# Designing an antibody Fv against bacterial translational initiation factor 1

The target is translational initiation factor 1, a bacterial protein that helps start protein synthesis. The sequence used may cover only one domain.

Target sequence: MEIFGGIVERGEVSQVHQDGYIISSLDRNGIITRPIKPVGTESYKAGDRVYYFIFNDGTGRIICGM

Starting Fv: VH: EVQLQQSGAELVRAGSSVKMSCKASGYTFTDNYMNWVKQRPGQGLEWIGYINPDNDQTKYNEKFKGKTTLTVDKSSSTAYMQLRSLTSEDSAVYFCARLPDYSSEDYEGYWGQGTTLTVSS VL: DIQMTQTTSSLSASLGDRVTISCRASQDIYNFLNWYQQKPDGTVKLLIYYSSKLQSGVPSRFSGSGSGTDYSLTISNLEQEDIATYFCQQSVVAPYTFGGGTKLEIK

Backbone model:
């Protein structure tokens, strides 16, 4: 199964990192992202739920809070 | 100075429940998550869960869901942990801890002195 | 869940020695690694957070290093008060798991 353009998922902010946020996927068990940044200017904290996207190369962005 | 003062040792019967406390002082209680950790002899440390005192949001280690309820009382700056349906496996020292929280730029950690729970059959 | 492994469960060293305690994570934890000291009386305190940053009040003879999955705590110039068990903990994703601990004794 191949993903074209990446996937959009529900996630939870797992940790605030200097290079962005580490997101734990709520849709794929056991998956966390590398640090990713929001598309907007909103700040998040651990436990916040978000919509985010991730491409196959691990790059991605947080879209917005849920 | 930050202090987390835990309630005293408990001796309880199997099958019952217990509720222990952790009183915070020296910081704004609602600014930091309160974590709970279990230590059995020979079993190491296990993270139980946290509660955000500001909004009562909780996160539990799946292993402790159904066993554990975390609550807070903001007016007394006190966190509580209730354990139910006690068995000998619950005999342990339980710690409350404020752990580093990078979302609030708070990088300090503090631990309570621990509450020893002994469950008798 | 992320497993944290401290392969050395106990070690013995002399006053003034330099020791290194290792901790390995089952996957990348992006430097979200804490080190704790538990004294024989059971009290626990944070030594190092974010892999290498010293908690306020901790002597500079303690240092942390590592990245990815491999992390270390180094204690230089061992003192009698350093008798303790040392635990690592990942804080990247819940459940925030601990290593099994390394007990340090001074001979």
């Amino acid at each position: 199964m191949e993903i074209f353009g990446g996937i959009v998922e529900r996630g939870e902010v797992s940790q605030v990192h200097q290079d962005g946020y580490i997101i734990s996927s709520l849709d794929r068990n056991g998956i966390i992202t590398r640090p990713i940044k929001p598309v907007g200017t909103e700040s998040y904290k651990a436990g916040d739920r978000v919509y985010y996207f991730i491409f196959n190369d691990g790059t991605g962005r947080i879209i917005c809070g849920m | 100075e930050v202090q987390l003062q835990q309630s005293g040792a408990e001796l309880v019967r199997a099958g019952s429940s217990v509720k222990m406390s952790c009183k915070a002082s020296g910081y704004t209680f609602t600014d930091n998550y309160m974590n709970w950790v279990k230590q059995r002899p020979g079993q190491g440390l296990e993270w139980i869960g946290y509660i955000n005192p500001d909004n009562d949001q909780t996160k539990y280690n799946e292993k402790f869901k159904g066993k554990t309820t975390l609550t807070v009382d903001k007016s007394s700056s006190t966190a509580y942990m209730q354990l139910r349906s006690l068995t000998s496996e619950d005999s342990a020292v339980y710690f409350c801890a404020r752990l580093p929280d990078y979302s609030s730029e708070d990088y300090e950690g503090y631990w309570g002195q621990g509450t020893t729970l002994t469950v008798s059959s | 869940d992320i497993q944290m492994t401290q392969t050395t469960s106990s070690l013995s060293a002399s006053l003034g020695d330099r020791v290194t305690i290792s901790c390995r994570a089952s996957q990348d934890i992006y430097n979200f690694l804490n080190w704790y000291q538990q004294k024989p009386d059971g009290t626990v305190k944070l030594l190092i957070y974010y892999s290498s940053k010293l908690q306020s009040g901790v002597p500079s003879r303690f240092s942390g290093s590592g990245s990815g999955t491999d992390y270390s705590l180094t204690i230089s110039n061992l003192e009698q008060e350093d008798i303790a068990t040392y635990f690592c903990q990942q804080s990247v994703v819940a459940p925030y798991t601990f290593g099994g601990g390394t007990k340090l004794e001074i001979k």

The site combines strand residues E12, S14, Q15, V16, H17, I22, S24 and G47 with loop residues Q18, D19, I32, T33, R34, P35, K45 and A46. Binder residues are marked HC (heavy chain) or LC (light chain) and numbered sequentially along each chain, while unmarked residues belong to the target.

All structures and binding effects here come from computation, not experiment. Each candidate is built on the running best, which is initially the starting Fv.

## 1. LC F32 and LC V93

LC F32→W/LC V93→E: predicted binding deteriorates sharply versus the running best. LC F32, in CDR-L1, lies against Q15, H17 and I22, and LC V93, in CDR-L3, against S14 and I32. The candidate cannot be placed reliably. A larger ring may crowd the first patch, and a charge may sit poorly beside hydrophobic I32.

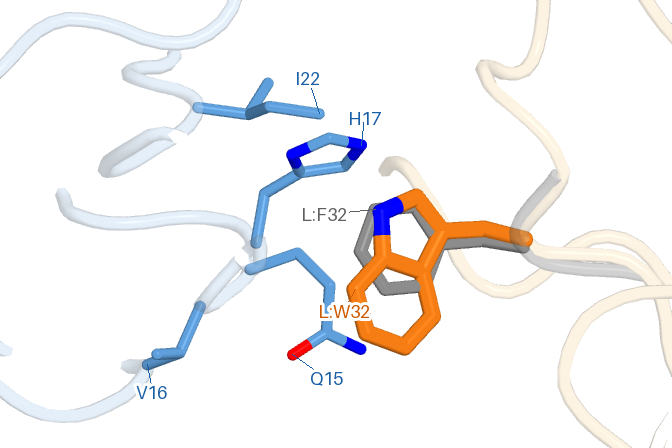
LC F32→W is overlaid on the earlier pose near Q15, H17 and I22, with the old side chain gray, the new one orange and target residues blue. These views use one predicted model apiece and draw its polar contacts as dashes; the discussion ignores those that don't recur across predictions.

## 2. HC Y33 and LC V93

With HC Y33→E/LC V93→F, predicted affinity falls steeply, and no dependable pose emerges. HC Y33, in CDR-H1, hydrogen-bonds to the A46 backbone, which the shorter glutamate may not reach. Phenylalanine keeps LC 93 hydrophobic but could be too bulky beside S14 and I32.

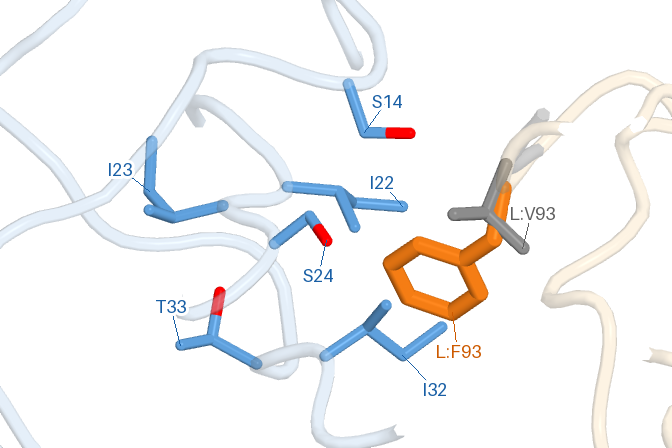
LC V93→F is overlaid on the earlier pose near S14, I22 and I32.

## 3. HC K59 and LC Y30

Next to the running best, the HC K59→L/LC Y30→L candidate is predicted to bind far worse. Its placement is uncertain. Leucine cannot reproduce the salt bridge from HC K59 in CDR-H2 to E12, and it offers less flat surface than the LC Y30 ring lying against I22, R34 and P35.

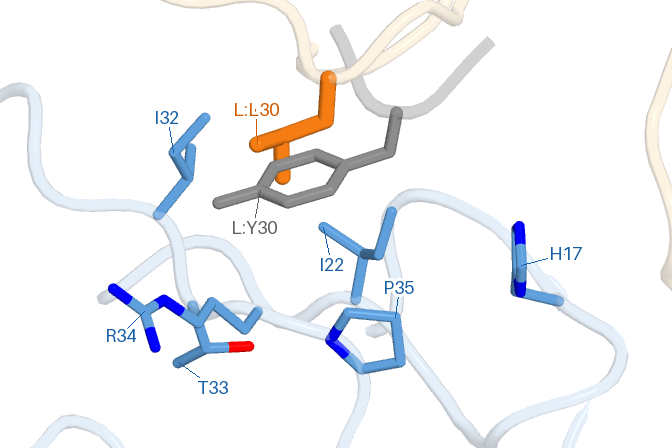
LC Y30→L is shown with I22, R34 and P35.

## 4. LC F32 and LC V92

Carrying LC F32→Y/LC V92→Y, the binder is greatly impaired in predicted binding. LC V92 touches I22 and I32, and its backbone hydrogen-bonds to S14. Both substitutions add bulk near I22, so crowding is plausible, although there is no trustworthy pose to confirm it.

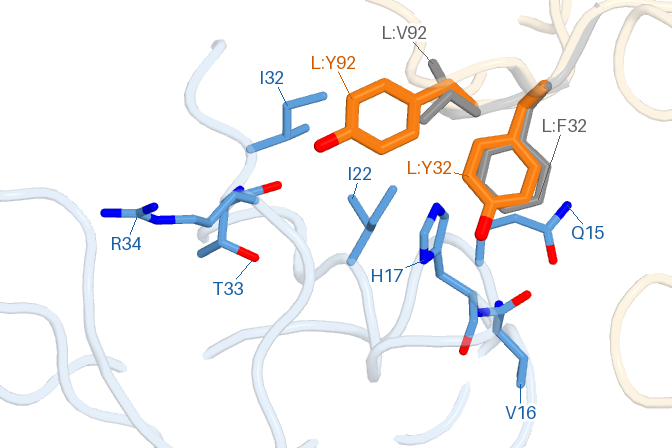
LC V92→Y and LC F32→Y are overlaid on the earlier pose near Q15, H17, I22 and I32.

## 5. LC Y30 and LC F32

LC Y30→V/LC F32→V is expected to weaken binding greatly, and the complex has no well-defined arrangement. Both CDR-L1 rings give way to short, branched side chains, which probably cover less of the surface from H17 to P35. The pairing does not reveal which ring matters.

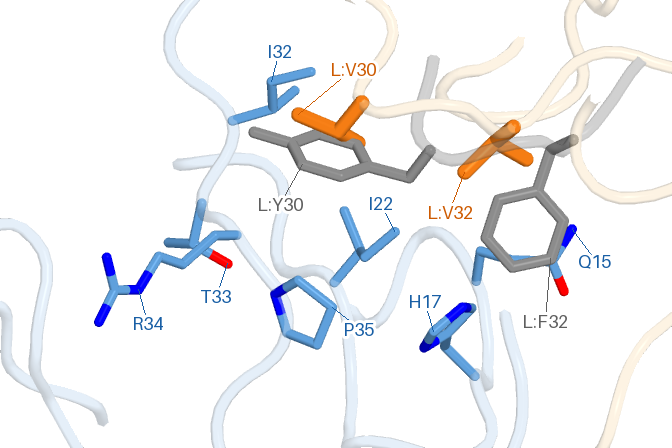
LC Y30→V and LC F32→V are shown with H17, I22, R34 and P35.

## 6. LC Y30 and LC F32

The modelled interaction of the LC Y30→F/LC F32→G candidate gains strength over the running best, and both substitutions carry forward. LC F30 keeps a ring against R34 and P35, exchanging contact with I22 for T33. LC G32 only grazes H17.

The hydrogen bonds from LC Y50 to H17 and from the LC S91 backbone to Q15 disappear. Meanwhile HC Y102, in CDR-H3, shifts from Q15 to H17 and Q18 and forms a backbone-to-backbone hydrogen bond with V16. Removing the LC 32 ring may make room for this rearrangement, though neither substitution is tested alone.

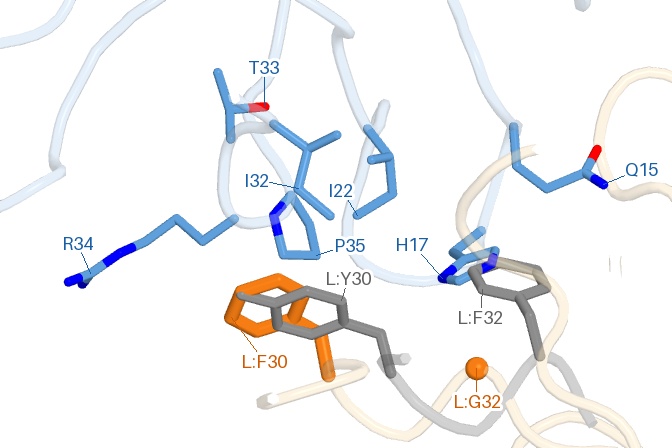
LC Y30→F and LC F32→G are shown with H17, T33, R34 and P35.

## 7. HC K59 and LC G32

HC K59→H/LC G32→F: predicted binding deteriorates heavily versus the running best, leaving no reliable pose. Histidine is shorter than lysine and mostly neutral, so it is a poor salt-bridge partner for E12. Restoring the LC 32 ring may also obstruct the new arrangement around H17.

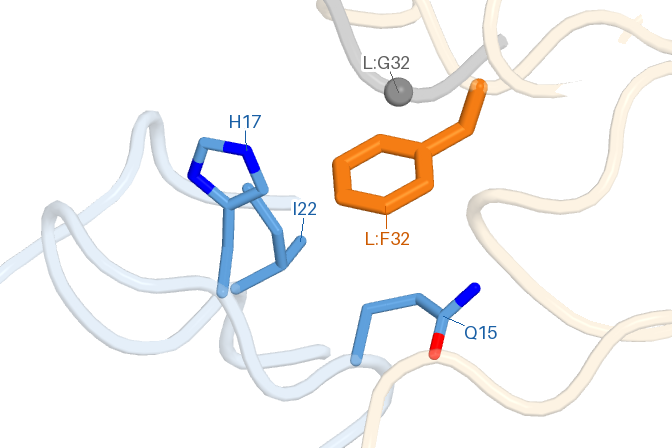
LC G32→F is shown with Q15, H17 and I22.

## 8. LC S91 and LC Y96

With LC S91→R/LC Y96→N in CDR-L3, computed affinity falls a long way. In the running best, the LC S91 backbone hydrogen-bonds to H17, and LC Y96 bonds to the S14 backbone. The candidate's pose is unresolved, but arginine may be too large for such a close approach, and asparagine too short to reach S14.

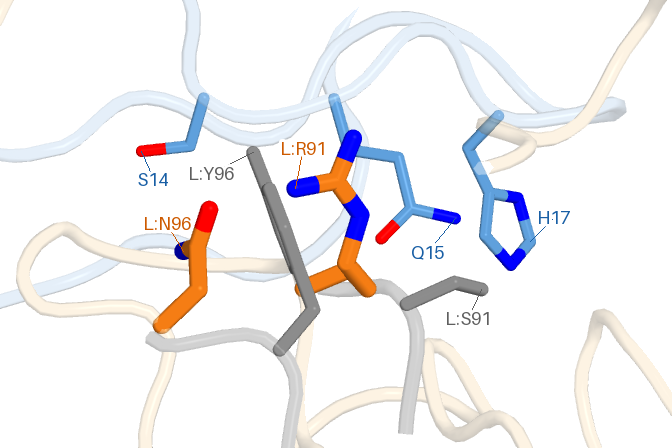
LC S91→R and LC Y96→N are shown with S14, Q15 and H17.

## 9. HC P100 and LC S52

Next to the running best, the HC P100→S/LC S52→N candidate is predicted to bind better, and both substitutions are kept. Neither position, in CDR-H3 and CDR-L2 respectively, touches the target consistently before or after, so direct contacts do not explain the gain.

Nearby, HC D101 takes over packing against V16 from HC Y102 and HC S103. HC Y102 regains Q15 and trades its packing against Q18 for a backbone hydrogen bond to it. Losing proline's constraint may let the loop settle differently.

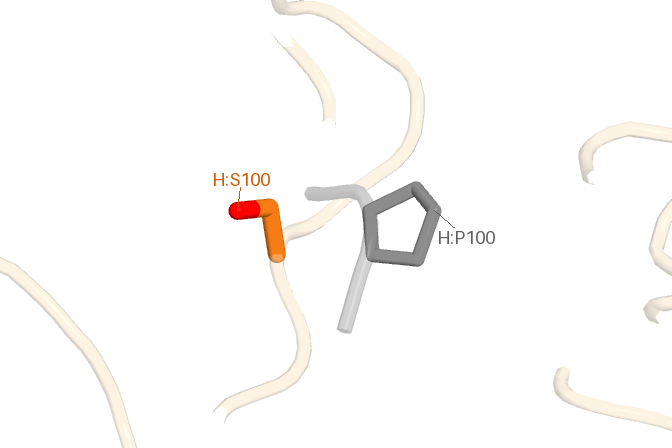
HC P100→S is shown, with no target residue close enough to draw.

## 10. LC G32 and LC Y96

Carrying LC G32→S/LC Y96→Q, the binder is improved in predicted binding and becomes the running best. Where glycine only brushed H17, LC S32 hydrogen-bonds to it, supplying a polar partner with little bulk. LC Q96 gives up the bond to S14 and makes no lasting contact.

HC S103 gains a backbone-to-backbone bond with V16, and LC V92 gains packing against I22 and I32. These gains appear to outweigh the loss of the LC F30 backbone bond to H17 and of the HC Y102 bond and LC Y50 packing at Q18.

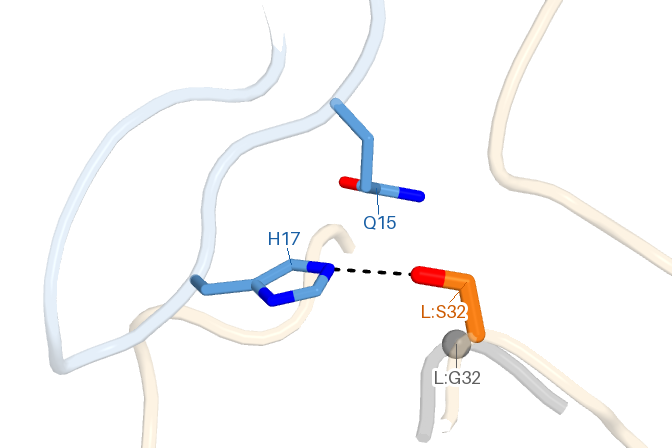
LC G32→S is shown with Q15 and H17.

## 11. HC Y102 and LC V93

HC Y102→H/LC V93→T is expected to weaken binding substantially. HC Y102 lies against Q15 and H17 and pairs its backbone with V16, whereas histidine merely skims V16. HC D101 loses V16 too. LC T93 swaps packing against I32 for a hydrogen bond to S14, and CDR-L1 adds bonds to Q15 and H17. The new bonds apparently cannot make up for the loosened CDR-H3 and lost packing.

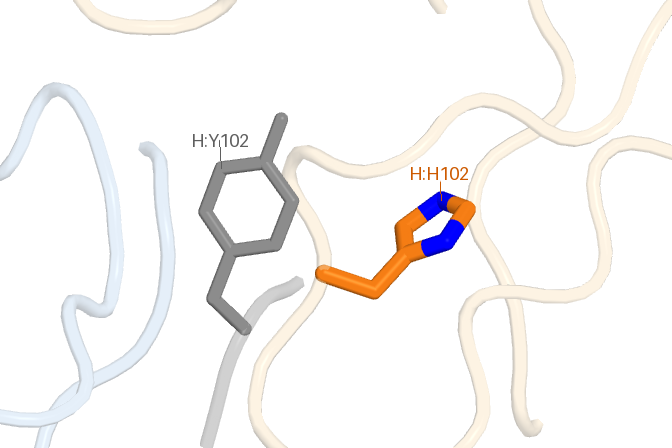
HC Y102→H is shown with the old binder overlaid on the new pose and no target residue close enough to draw.

## 12. HC D101 and LC D28

The modelled interaction of the HC D101→L/LC D28→G candidate loses much strength against the running best, with no convincing pose. HC D101 rests against V16, while LC D28 scarcely meets I32. Leucine would seem a good match for valine, so the contacts leave this result unexplained. Either aspartate might help shape its loop.

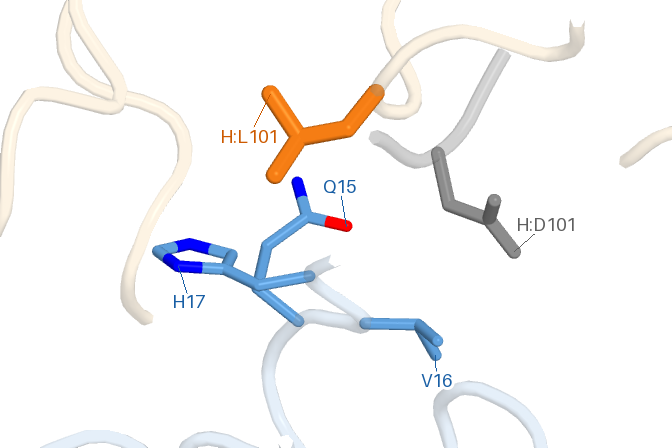
HC D101→L is overlaid on the earlier pose near Q15, V16 and H17.

## 13. HC Y50 and LC Y50

HC Y50→I/LC Y50→G: predicted binding deteriorates markedly versus the running best. HC Y50 lightly touches A46 and G47, and LC Y50 lies against H17. Neither replacement keeps a steady contact. HC Y33 also loses its packing against A46, and HC Q57 its bond and packing with G47, despite new CDR-L1 bonds to Q15 and H17. The tyrosines may therefore support contacts beyond their own.

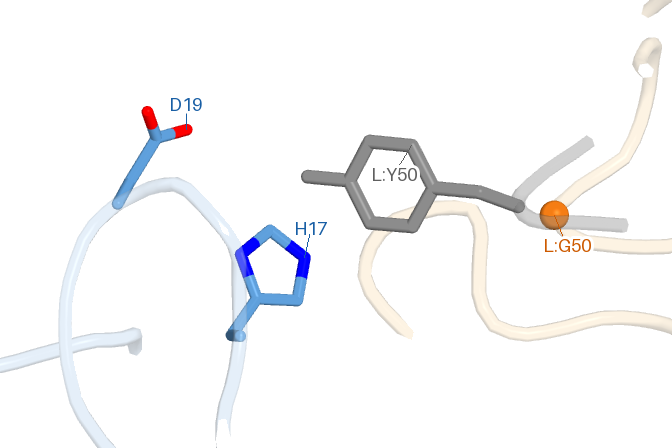
LC Y50→G is shown with H17 and D19.

## 14. HC S103 and LC F30

With HC S103→L/LC F30→I, predicted affinity falls sharply, and the binder has no settled placement. LC F30 now spans I22, I32, T33, R34 and P35, a broad patch that branched isoleucine probably covers poorly. Leucine could also disturb the close backbone pairing of HC S103 with V16.

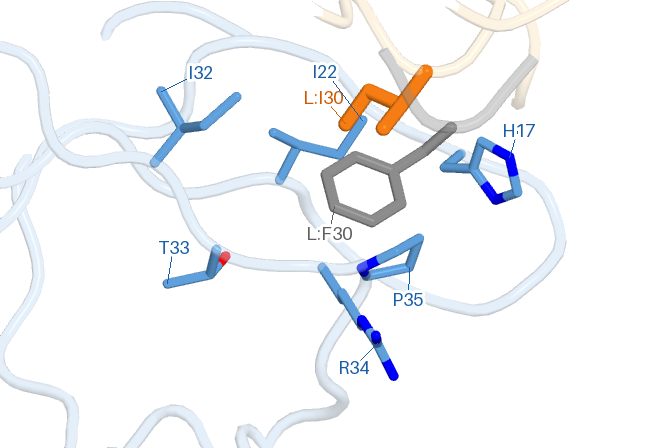
LC F30→I is shown with I22, I32, T33, R34 and P35.

## 15. HC Y102 and LC F30

Next to the running best, the HC Y102→W/LC F30→L candidate is predicted to bind much worse. Its pose is unreliable. Tryptophan stays aromatic but may not fit tyrosine's place against Q15 and H17, while leucine again removes the LC 30 ring from R34 and P35.

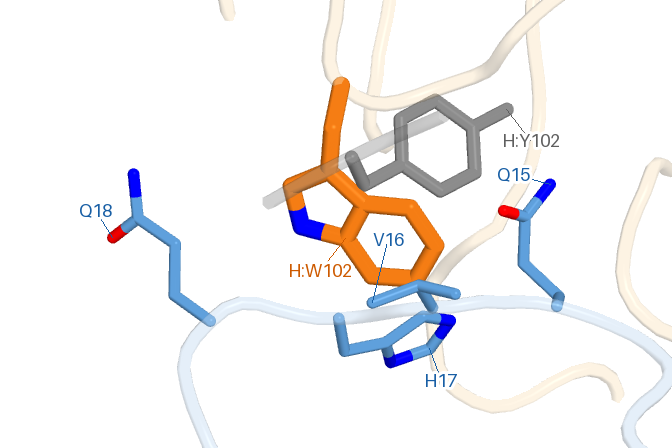
HC Y102→W is overlaid on the earlier pose near Q15, V16, H17 and Q18.

## 16. HC Y102 and LC Y50

Carrying HC Y102→S/LC Y50→H, the binder is severely impaired in predicted binding. Serine loses tyrosine's packing and backbone bond, making only glancing contact with V16, Y44 and K45. HC D101 lets go of V16, and HC Q57 loses packing against G47. LC H50 keeps H17 and, along with LC K53, hydrogen-bonds to Q18. As in candidate 11, extra light-chain bonds seem unable to offset a weakened CDR-H3 grip.

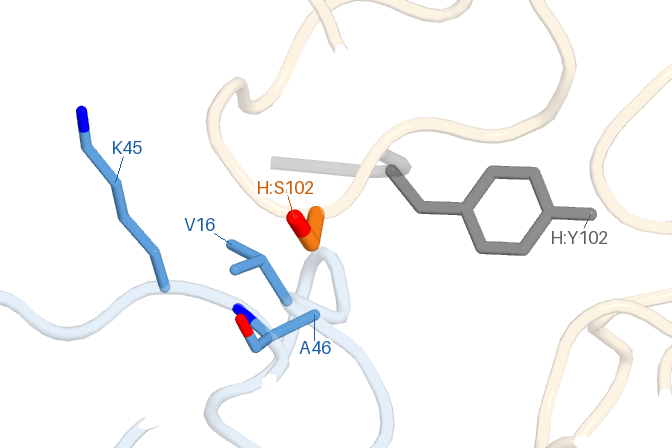
HC Y102→S is shown near V16, K45 and A46, with the old binder overlaid on the new pose.

## 17. LC F30 and LC S91

LC F30→T/LC S91→L is expected to weaken binding considerably, and no credible pose results. Threonine is probably too small for the patch under LC F30. LC S91 now bonds to Q15 through both backbone and side chain, and leucine lacks the hydroxyl for the latter.

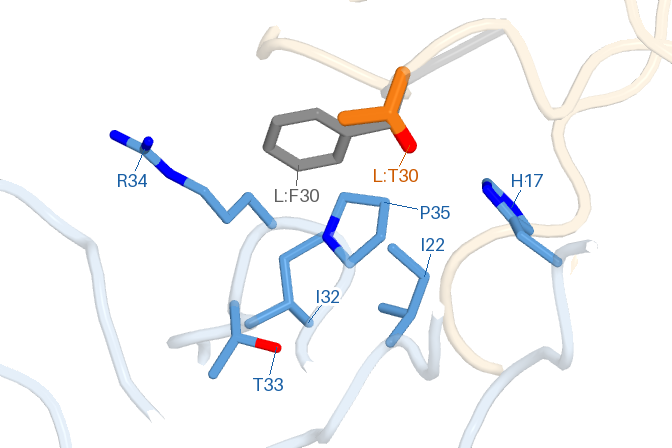
LC F30→T is overlaid on the earlier pose near I22, I32, R34 and P35.

## 18. HC Y33 and HC D101

The modelled interaction of the HC Y33→F/HC D101→W candidate loses a great deal of strength against the running best. Its geometry remains uncertain. Phenylalanine could still rest against A46 but lacks the hydroxyl to bond to its backbone, and tryptophan may crowd V16.

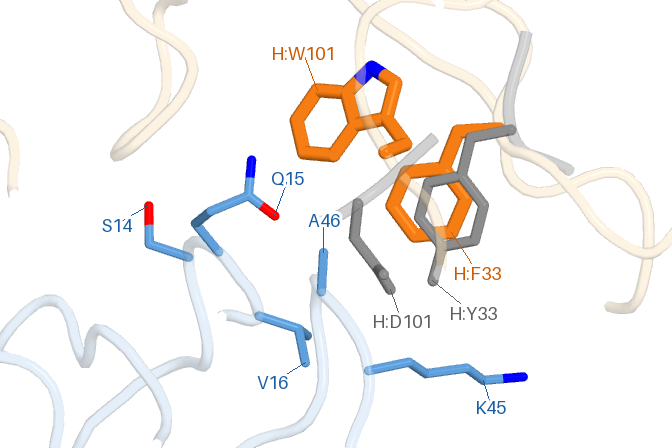
HC Y33→F and HC D101→W are overlaid on the earlier pose near V16, K45 and A46.

## The best design and what the target favors

Candidate 10 is the best overall, with a confidently modelled interface and predicted binding far better than the start. It carries HC P100→S/LC Y30→F/LC F32→S/LC S52→N/LC Y96→Q.

Final Fv: VH: EVQLQQSGAELVRAGSSVKMSCKASGYTFTDNYMNWVKQRPGQGLEWIGYINPDNDQTKYNEKFKGKTTLTVDKSSSTAYMQLRSLTSEDSAVYFCARLSDYSSEDYEGYWGQGTTLTVSS VL: DIQMTQTTSSLSASLGDRVTISCRASQDIFNSLNWYQQKPDGTVKLLIYYSNKLQSGVPSRFSGSGSGTDYSLTISNLEQEDIATYFCQQSVVAPQTFGGGTKLEIK

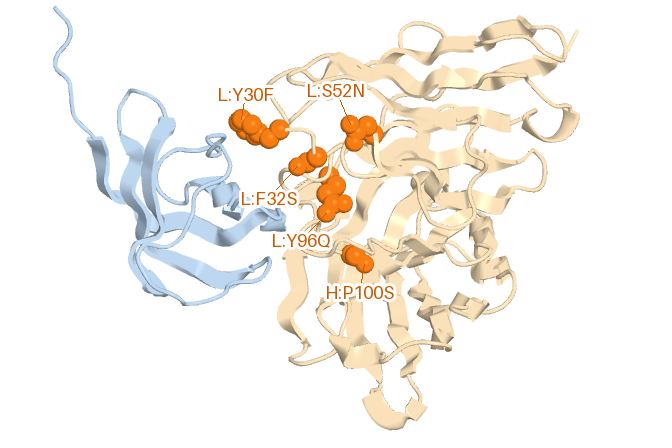
The final complex is shown with the target pale blue, the binder pale orange and side chains that differ from the start as orange spheres.

Because substitutions always come in pairs, preferences at single positions are inferences. On the light chain, the predictions favor phenylalanine at LC 30 across I22 and I32 to P35, and a small residue at LC 32, with serine able to bond to H17. They also favor LC Y50 against H17, LC S91 bonding to Q15, and compact valines at LC 92 and LC 93 by the target's isoleucines.

On the heavy chain, they favor HC Y102 against Q15 and H17, with its backbone and that of HC S103 bonded to V16 and HC D101 alongside. HC Y33 and HC Q57 supply hydrogen bonds to the A46 and G47 backbones, and HC K59 supplies a positive charge for E12.

The predictions argue against non-aromatic residues at LC 30, added bulk at LC 32 or LC 91 to 93, loss of the E12 salt bridge, and trading the HC Y102 contacts for hydrogen bonds elsewhere.